# Fitting a minibinder to the helices of a CopG-like protein

An exposed, oily helical surface poses an awkward chemical problem. A binder has to cover its nonpolar side chains closely enough to exclude water, while leaving the charged groups between them either solvated or paired. The target here, a CopG-like ribbon-helix-helix domain-containing protein from Cyanobacteriota, offers such a surface along two helical stretches, followed by an acidic loop.

Target sequence: MSYYPLELPETLLKEIQRLAAENQVSIEQWLLSAVTEKMEAHKVTKLLQSYADKADYKRFDAILASVPDTEPIPGDELR

The starting design, a 73-residue minibinder with four helices: SEEAAIATILRQATPREQYEYLAVGVRLRAEATDPAEKQTVRNFLEAMKEVVEDIKDPGVRRKGKRVIRYLEN

Predicted structure:
Amino acid sequence: MSYYPLELPETLLKEIQRLAAENQVSIEQWLLSAVTEKMEAHKVTKLLQSYADKADYKRFDAILASVPDTEPIPGDELR
Amino acid sequence: SEEAAIATILRQATPREQYEYLAVGVRLRAEATDPAEKQTVRNFLEAMKEVVEDIKDPGVRRKGKRVIRYLEN
């Protein structure tokens, strides 16, 4: 376990205290969860972006045009 | 969780980014070969089911519903 000192603006700290209390967790647990979620989101974003850079959007559109509609949406022209 | 991360990304993305990520989901399904990639496809599907009705652009929302159908089959 390592420590990293973090200075927070007073208003942000008060909001975190409120949110942690509402969720019945400590400030430390609330922050740890938030950091973990952000790290996971970063990893997923990088993965998605790497595939998007190589995507064949014409093929994607063609594949979707072949998928049957099962729920009509008002104004949907892909029925 | 990976599913929750995908759902958050989709909710916060622009319509153009949402369209691009839908294309990625379809491509991942077609190209996934190892268990981790296949699990990511499943997580993508579950995230889409949770967020598709919240997509504001009607054209992207319609494509999202078609992607869900595709990934389920």
């Amino acid at each position: 376990m390592s420590y990293y000192p973090l200075e927070l603006p007073e208003t942000l700290l008060k909001e975190i205290q409120r949110l942690a209390a509402e969720n019945q967790v400590s400030i430390e647990q609330w922050l740890l969860s938030a950091v973990t979620e952000k790290m996971e989101a970063h990893k997923v974003t990088k993965l998605l972006q790497s595939y998007a850079d190589k995507a064949d959007y014409k093929r994607f559109d063609a594949i979707l045009a072949s998928v049957p509609d099962t729920e009509p949406i008002p104004g949907d022209e892909l029925r | 969780s990976e599913e929750a991360a995908i759902a958050t990304i989709l909710r916060q993305a622009t319509p153009r980014e949402q369209y691009e990520y839908l294309a990625v989901g379809v491509r991942l399904r077609a190209e996934a070969t190892d268990p981790a990639e296949k699990q990511t496809v499943r997580n993508f599907l579950e995230a889409m089911k949770e967020v598709v009705e919240d997509i504001k652009d009607p054209g992207v929302r319609r494509k999202g519903k078609r992607v869900i159908r595709y990934l389920e089959n």

All structures and effects on binding are computed estimates, and none has been tested by experiment. Each trial makes one or more substitutions in the running best and is compared with it.

## Trial 1: A23R+R66L+V67S

A23R+R66L+V67S is expected to reduce affinity, so the starting design stays. In that design, binder Ala23 on helix 2 sits against target Tyr57 and Phe60. On helix 4, binder Val67 meets target Phe60 and Leu64, while binder Arg66 hydrogen-bonds to the target backbone and pairs with its Asp69.

The variant cannot be placed reliably, so its contacts are unknown. Crowding by the new arginine, lost polar bonds and a serine facing oily residues are all plausible costs.

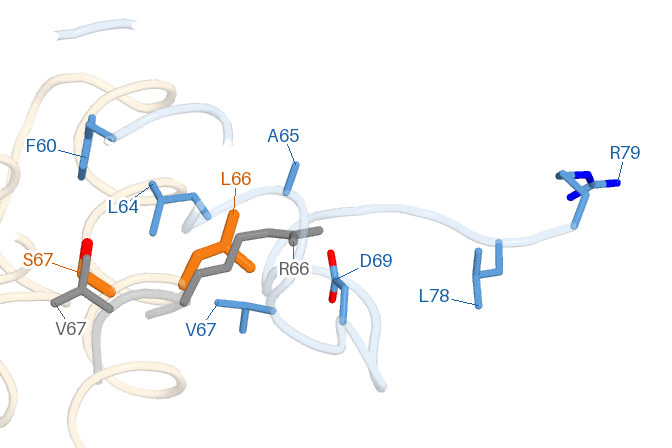
R66L and V67S near target Phe60, Leu64, Val67 and Asp69, with old side chains in gray, new ones in orange and target residues in blue. Only one of the repeated predictions is pictured each time, with dashes for its possible hydrogen bonds; the discussion ignores those that don't recur across predictions.

## Trial 2: E2N

E2N leaves predicted affinity about the same and is not kept. Binder Glu2, at the start of helix 1, only grazes target Glu40 and Val44, and asparagine does likewise. Removing a negative charge near another could help in principle, but these side chains are probably too exposed to water for it to matter.

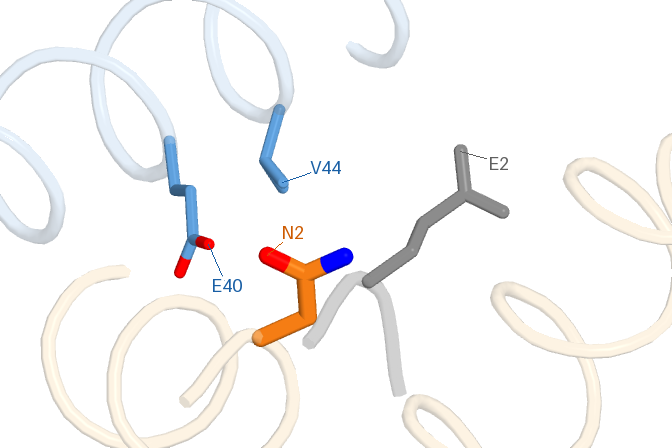
E2N beside target Glu40 and Val44.

## Trial 3: E31N+E53Q+V67R

With E31N+E53Q+V67R, predicted affinity decreases sharply, and the set is dropped. Binder Glu31 only brushes target Tyr51, and binder Glu53 has no lasting target contact. Suspicion therefore falls on binder position 67, where a long, charged arginine replaces a valine resting on target Phe60 and Leu64. That remains an inference, since three residues change and the variant has no dependable bound structure.

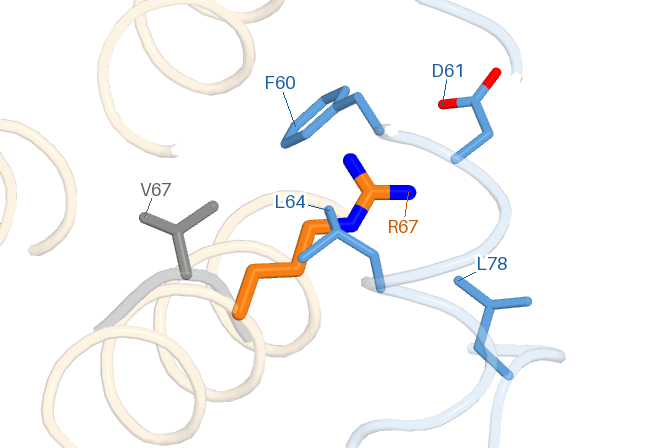
V67R, with the variant laid onto the earlier design's pose, near target Phe60, Asp61 and Leu64.

## Trial 4: E2H+L22V+R69K

The modelled interface deteriorates with E2H+L22V+R69K, leaving the running best unchanged. Binder Glu2 is peripheral, but Leu22 helps cover target Phe60, and binder Arg69 lies against target Val67 and hydrogen-bonds to Thr70 in the same loop. Valine and lysine are each shorter than the residue they replace and may fall short of those partners, although the variant's placement is too uncertain to tell.

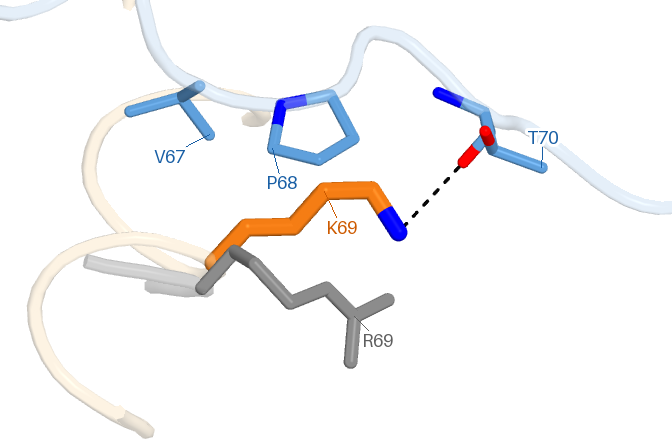
R69K alongside target Val67, Pro68 and Thr70.

## Trial 5: Y21F+E53Y+K63I

Y21F+E53Y+K63I decreases predicted affinity and is set aside. Beforehand, binder Tyr21 touches target Leu48, binder Glu53 has no regular partner, and binder Lys63 both leans on target Leu64 and forms a salt bridge with target Asp61. Isoleucine could supply the nonpolar contact but not the charge. No trustworthy complex emerges to separate that loss from the effects of the two aromatic substitutions.

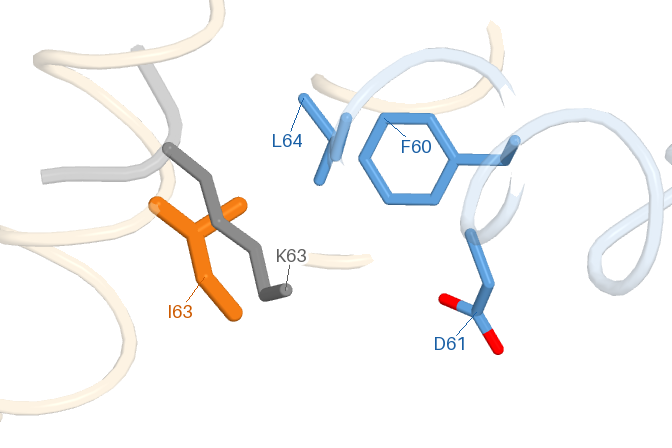
K63I near target Phe60, Asp61 and Leu64.

## Trial 6: R62E

Predicted affinity is essentially unchanged by R62E, so arginine stays. Neither side chain at this helix 4 position keeps a steady hold on the target, which may be why a charge reversal is tolerated. Elsewhere, binder Arg27 loses its packing against target Lys54, as does binder Arg69 against target Val67, without evident cost.

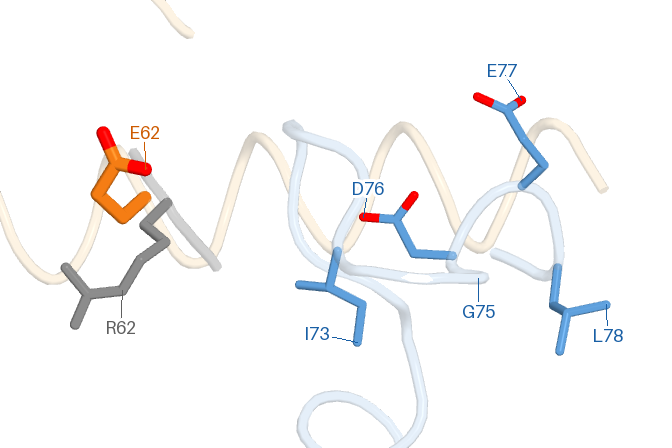
R62E with target Ile73, Asp76, Glu77 and Leu78.

## Trial 7: A5D+A23L+V24Y

A5D+A23L+V24Y is expected to reduce affinity and is not adopted. Binder Ala5 lies against target Glu40 and Val44, where aspartate could meet charge repulsion. Binder Ala23 faces target Tyr57 and Phe60, and binder Val24 nestles among target Leu48, Tyr51 and Ala52. Enlarging both neighbours might hold helix 2 away from the target, though the new arrangement is unresolved.

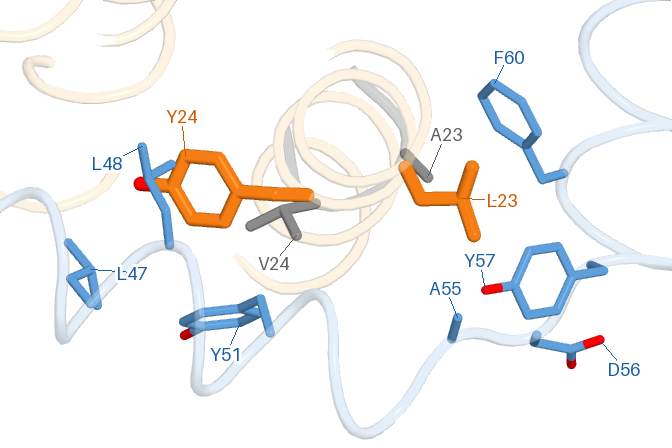
V24Y and A23L among target Leu48, Tyr51, Tyr57 and Phe60.

## Trial 8: Y21W+E37I+R66I

Y21W+E37I+R66I makes little difference to predicted affinity, and the starting design remains. Binder Trp21 keeps the contact with target Leu48. Binder Ile37 on helix 3 gains one with target Leu47, and binder Glu2 settles against target Val44.

Binder Ile66 still covers target Leu64 and Val67 but gives up arginine's hydrogen bonds and salt bridge. Binder Val26 also parts from target Ile63, and binder Val67 from target Leu64. The gains and losses may simply cancel.

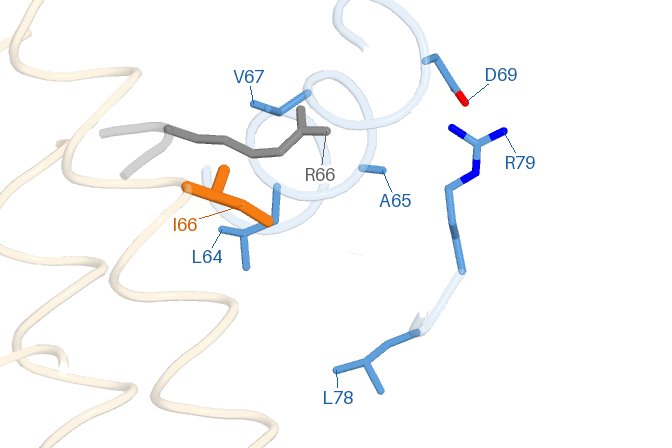
R66I beside target Leu64, Val67 and Asp69.

## Trial 9: E20N+L28Y+R66Q

Predicted affinity decreases with E20N+L28Y+R66Q, so none is retained. In the running best, binder Glu20 rests on target Tyr57 and binder Leu28 on target Tyr51. Asparagine shortens the first side chain, tyrosine makes the second bulkier, and neutral glutamine at binder position 66 cannot form a salt bridge with target Asp69. Without a well-defined complex, the loss cannot be assigned to any one of them.

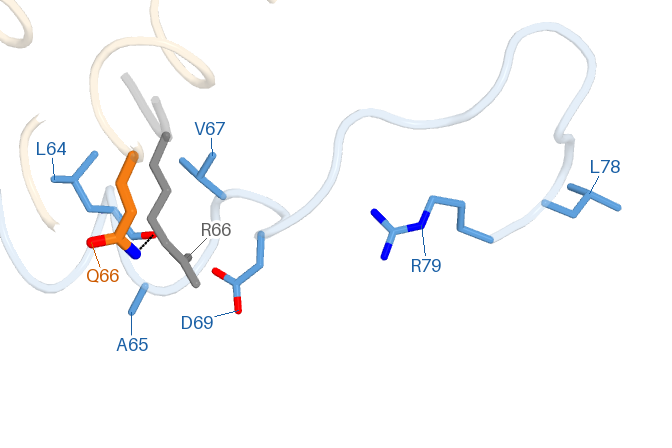
R66Q near target Leu64, Val67 and Asp69.

## Trial 10: S1F+A23M+E31L

The modelled interface deteriorates severely with S1F+A23M+E31L, which is discarded. Binder Ser1 and Glu31 merely skim target Glu40 and Tyr51, respectively, whereas binder Ala23 is in direct contact with the rings of target Tyr57 and Phe60.

The variant finds no convincing placement. Methionine joins arginine and leucine as a larger residue at position 23 that accompanies a predicted loss, which suggests a tight space, although none is tested alone.

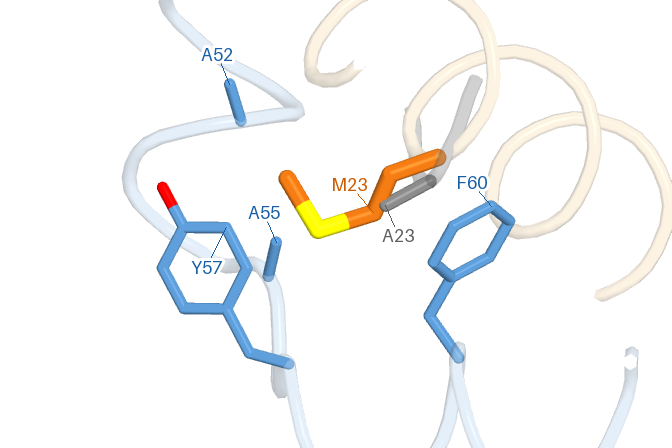
A23M among target Ala52, Ala55, Tyr57 and Phe60.

## Trial 11: Y19W+V24P+R66E

Y19W+V24P+R66E is expected to reduce affinity and goes no further. The new contacts are uncertain, but each substitution carries a chemical risk. Binder Tyr19 touches target Tyr57 and Phe60 and hydrogen-bonds to target Asp61, and tryptophan lacks its hydroxyl. Proline, with no backbone amide hydrogen, may distort helix 2 where it meets target Leu48 and Tyr51. Glutamate at binder position 66 could turn attraction to target Asp69 into repulsion.

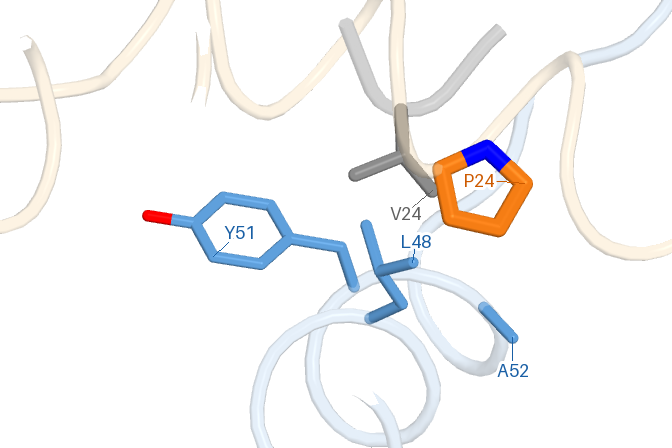
V24P facing target Leu48, Tyr51 and Ala52.

## Trial 12: I9Y

On its own, I9Y decreases predicted affinity, so it is rejected. Binder Ile9 on helix 1 fits against target Val44 and Thr45, while the tyrosine variant has no reliably modelled position on the target. A likely reading is that a long, rigid ring does not fit where the two helices approach each other.

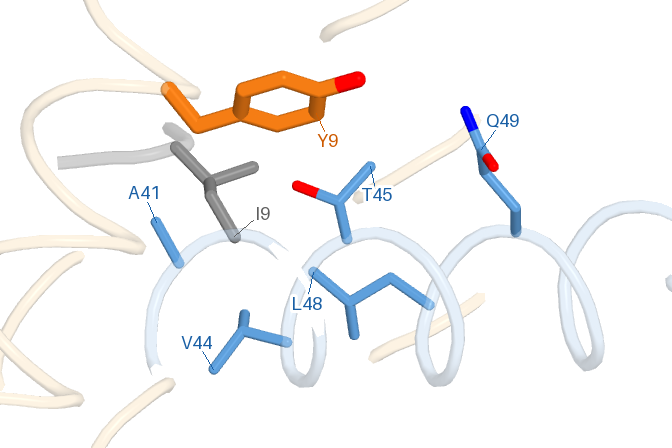
I9Y near target Ala41, Val44, Thr45 and Leu48.

## Trial 13: I9V+R62F+R66K

The modelled interface improves with I9V+R62F+R66K, which becomes the running best. The smaller binder Val9 keeps its contact with target Val44 and exchanges target Thr45 for Ala41. Binder Phe62, replacing an unengaged arginine, only brushes target Asp69.

Binder Lys66 still lies along target Leu64 and Val67 and hydrogen-bonds to the Leu64 backbone, though arginine's other polar links are absent in this model. Binder Arg27 also stops packing against target Lys54. A closer fit of helix 1 is possible, but the contacts do not clearly explain the gain.

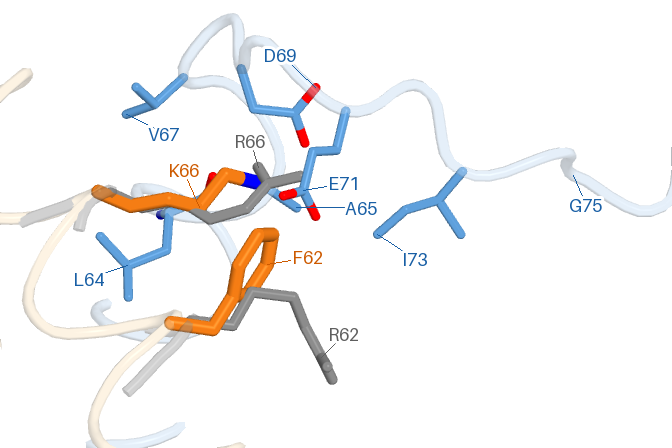
R66K and R62F with target Leu64, Val67, Asp69 and Glu71.

## Trial 14: L28M+F62R

L28M+F62R is expected to enhance affinity, and both substitutions carry forward. Binder Met28 meets target Tyr51 as leucine does, and its flexible, sulfur-containing chain may suit the ring better. Binder position 62 returns to arginine, which now forms a salt bridge with target Asp69 in place of phenylalanine's glancing touch. Either change, or both, could be responsible.

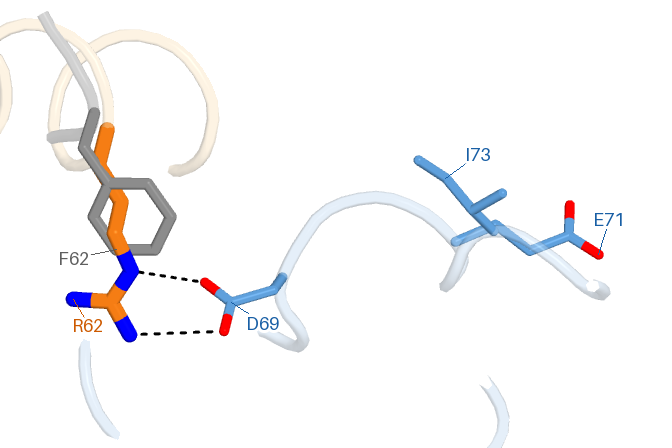
F62R beside target Asp69, Glu71 and Ile73.

## Trial 15: T40F

Predicted affinity holds level with T40F, and threonine is retained. Binder Thr40 on helix 3 scarcely reaches target Leu47, whereas phenylalanine spreads across target Val44, Leu47 and Leu48. An aromatic ring looks well matched to that oily patch, so the contacts do not explain the lack of benefit. Touching more of the target does not guarantee a better design.

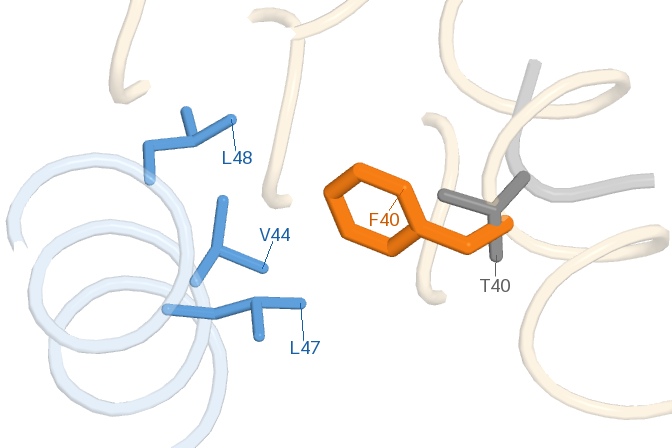
T40F against target Val44, Leu47 and Leu48.

## Trial 16: A5L+E20D+R62Q

A5L+E20D+R62Q brings a large decrease in predicted affinity and is dropped. Leucine adds bulk where binder Ala5 meets target Glu40. Aspartate shortens binder Glu20, which lies on target Tyr57, and is less favorable in a helix. Glutamine removes the charge that pairs binder Arg62 with target Asp69. How this variant would sit is unclear, and the costs may add up.

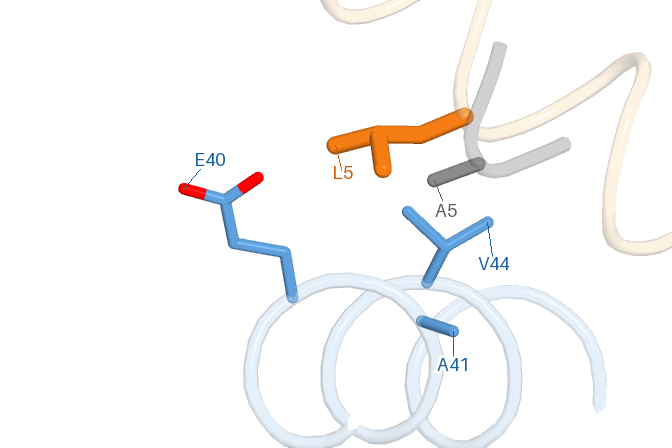
A5L near target Glu40, Ala41 and Val44.

## Trial 17: S1N+K65Y

With S1N+K65Y, the modelled interface is about as good as before, and the running best stands. The backbone of binder Ser1 hydrogen-bonds to target Glu40, while Asn1 has no persistent contact. At binder position 65, lysine's contact with target Thr70 gives way to tyrosine's with target Ile73, and binder Lys66 loses a hydrogen bond to the backbone of target Val67. These contacts at the margins appear to be exchangeable.

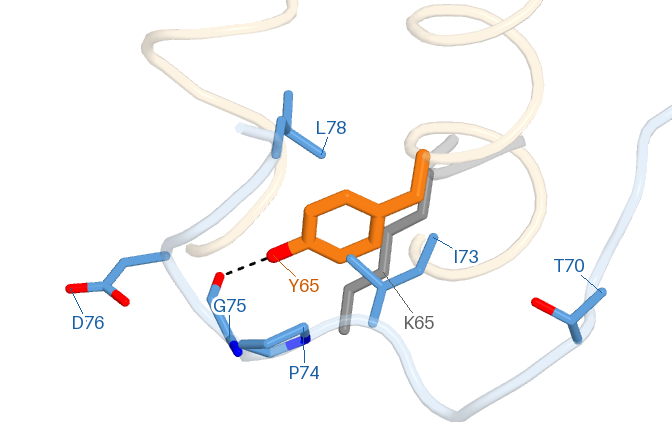
K65Y alongside target Thr70, Ile73 and Pro74.

## Trial 18: V24A

Predicted affinity increases with V24A, which joins the running best. Despite having two fewer methyl groups, binder Ala24 touches the same target residues as valine: Leu48, Tyr51 and Ala52. Further along helix 2, binder Glu31 now rests on target Tyr51 and forms a salt bridge with target Lys54, although binder Arg27 also comes close to that lysine's like charge.

Alanine favors helices more than branched valine does, and its small size may let this helix seat more closely. Both ideas fit the earlier predicted losses in variants carrying tyrosine or proline here.

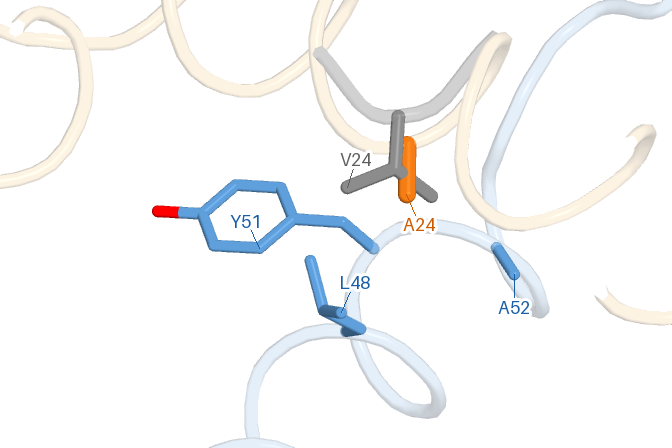
V24A among target Leu48, Tyr51 and Ala52.

## Trial 19: R62E

In this new setting, R62E again leaves predicted affinity about the same and is not kept. This time it removes a salt bridge to target Asp69, and glutamate finds no replacement partner. Binder Lys66 also loses its hydrogen bonds to the backbone of target Leu64 and Val67. Such polar links may be worth little when water can replace them, which hints that Met28 matters more than Arg62 in trial 14.

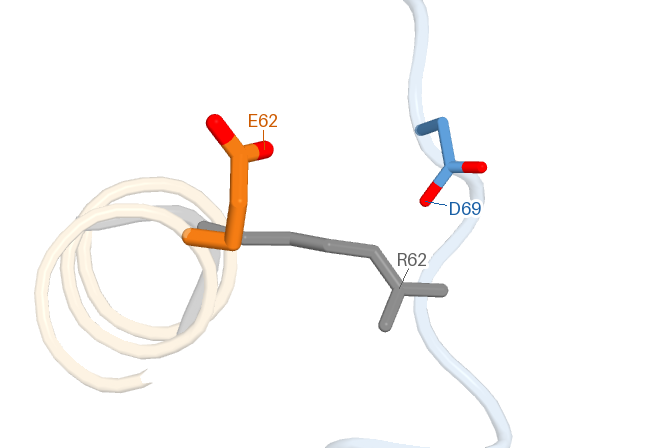
R62E with target Asp69.

## The overall best: I9V+V24A+L28M+R66K

The best design is the one from trial 18: SEEAAIATVLRQATPREQYEYLAAGVRMRAEATDPAEKQTVRNFLEAMKEVVEDIKDPGVRRKGKKVIRYLEN

Its predicted affinity is far higher than that of the start, and its interface is modelled with confidence. All four substitutions are conservative, and only V24A is tested in isolation.

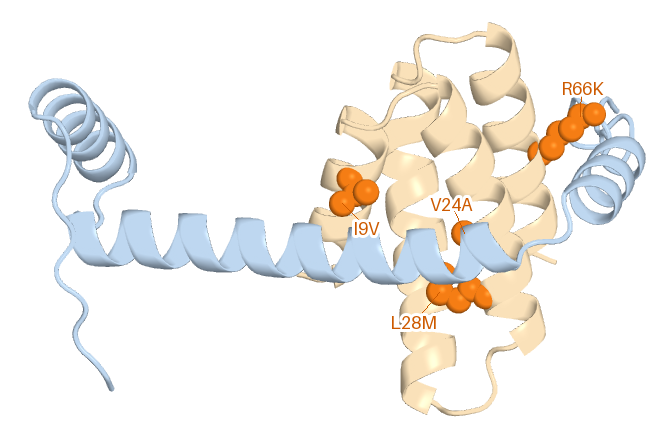
The whole final complex, with the target in pale blue, the binder in pale orange and side chains that differ from the start as orange spheres.

## What this target wants from a binder

The predictions favor a closely seated helix 2 at the center of the interface. Small residues suit its middle, with binder Ala23 against target Tyr57 and Phe60, and binder Ala24 against target Leu48, Tyr51 and Ala52. Larger side chains surround them: binder Tyr19, Leu22 and Val26 cover target Phe60, while binder Glu20, Tyr21 and Met28 meet target Tyr57, Leu48 and Tyr51, respectively.

On either side, the models favor nonpolar residues of modest size. Binder Ala5, Ile6 and Val9 follow the target helix from Glu40 to Val44, and binder Val67 fits against target Phe60 and Leu64. Long charged side chains suit the rim, where binder Glu31 pairs with target Lys54 and binder Lys66 lies across target Leu64 and Val67 toward Asp69. The charge at binder positions 2 and 62 appears to matter little.

The predictions argue against a large ring at binder position 9. Less directly, because those substitutions come in groups, they also disfavor bulk at 5, 23 and 24, proline within helix 2, a shorter side chain at 20, and polar or charged residues at 67. Overall, they favor a snug fit along the target's oily helices over extra bulk or extra bonds at the edges.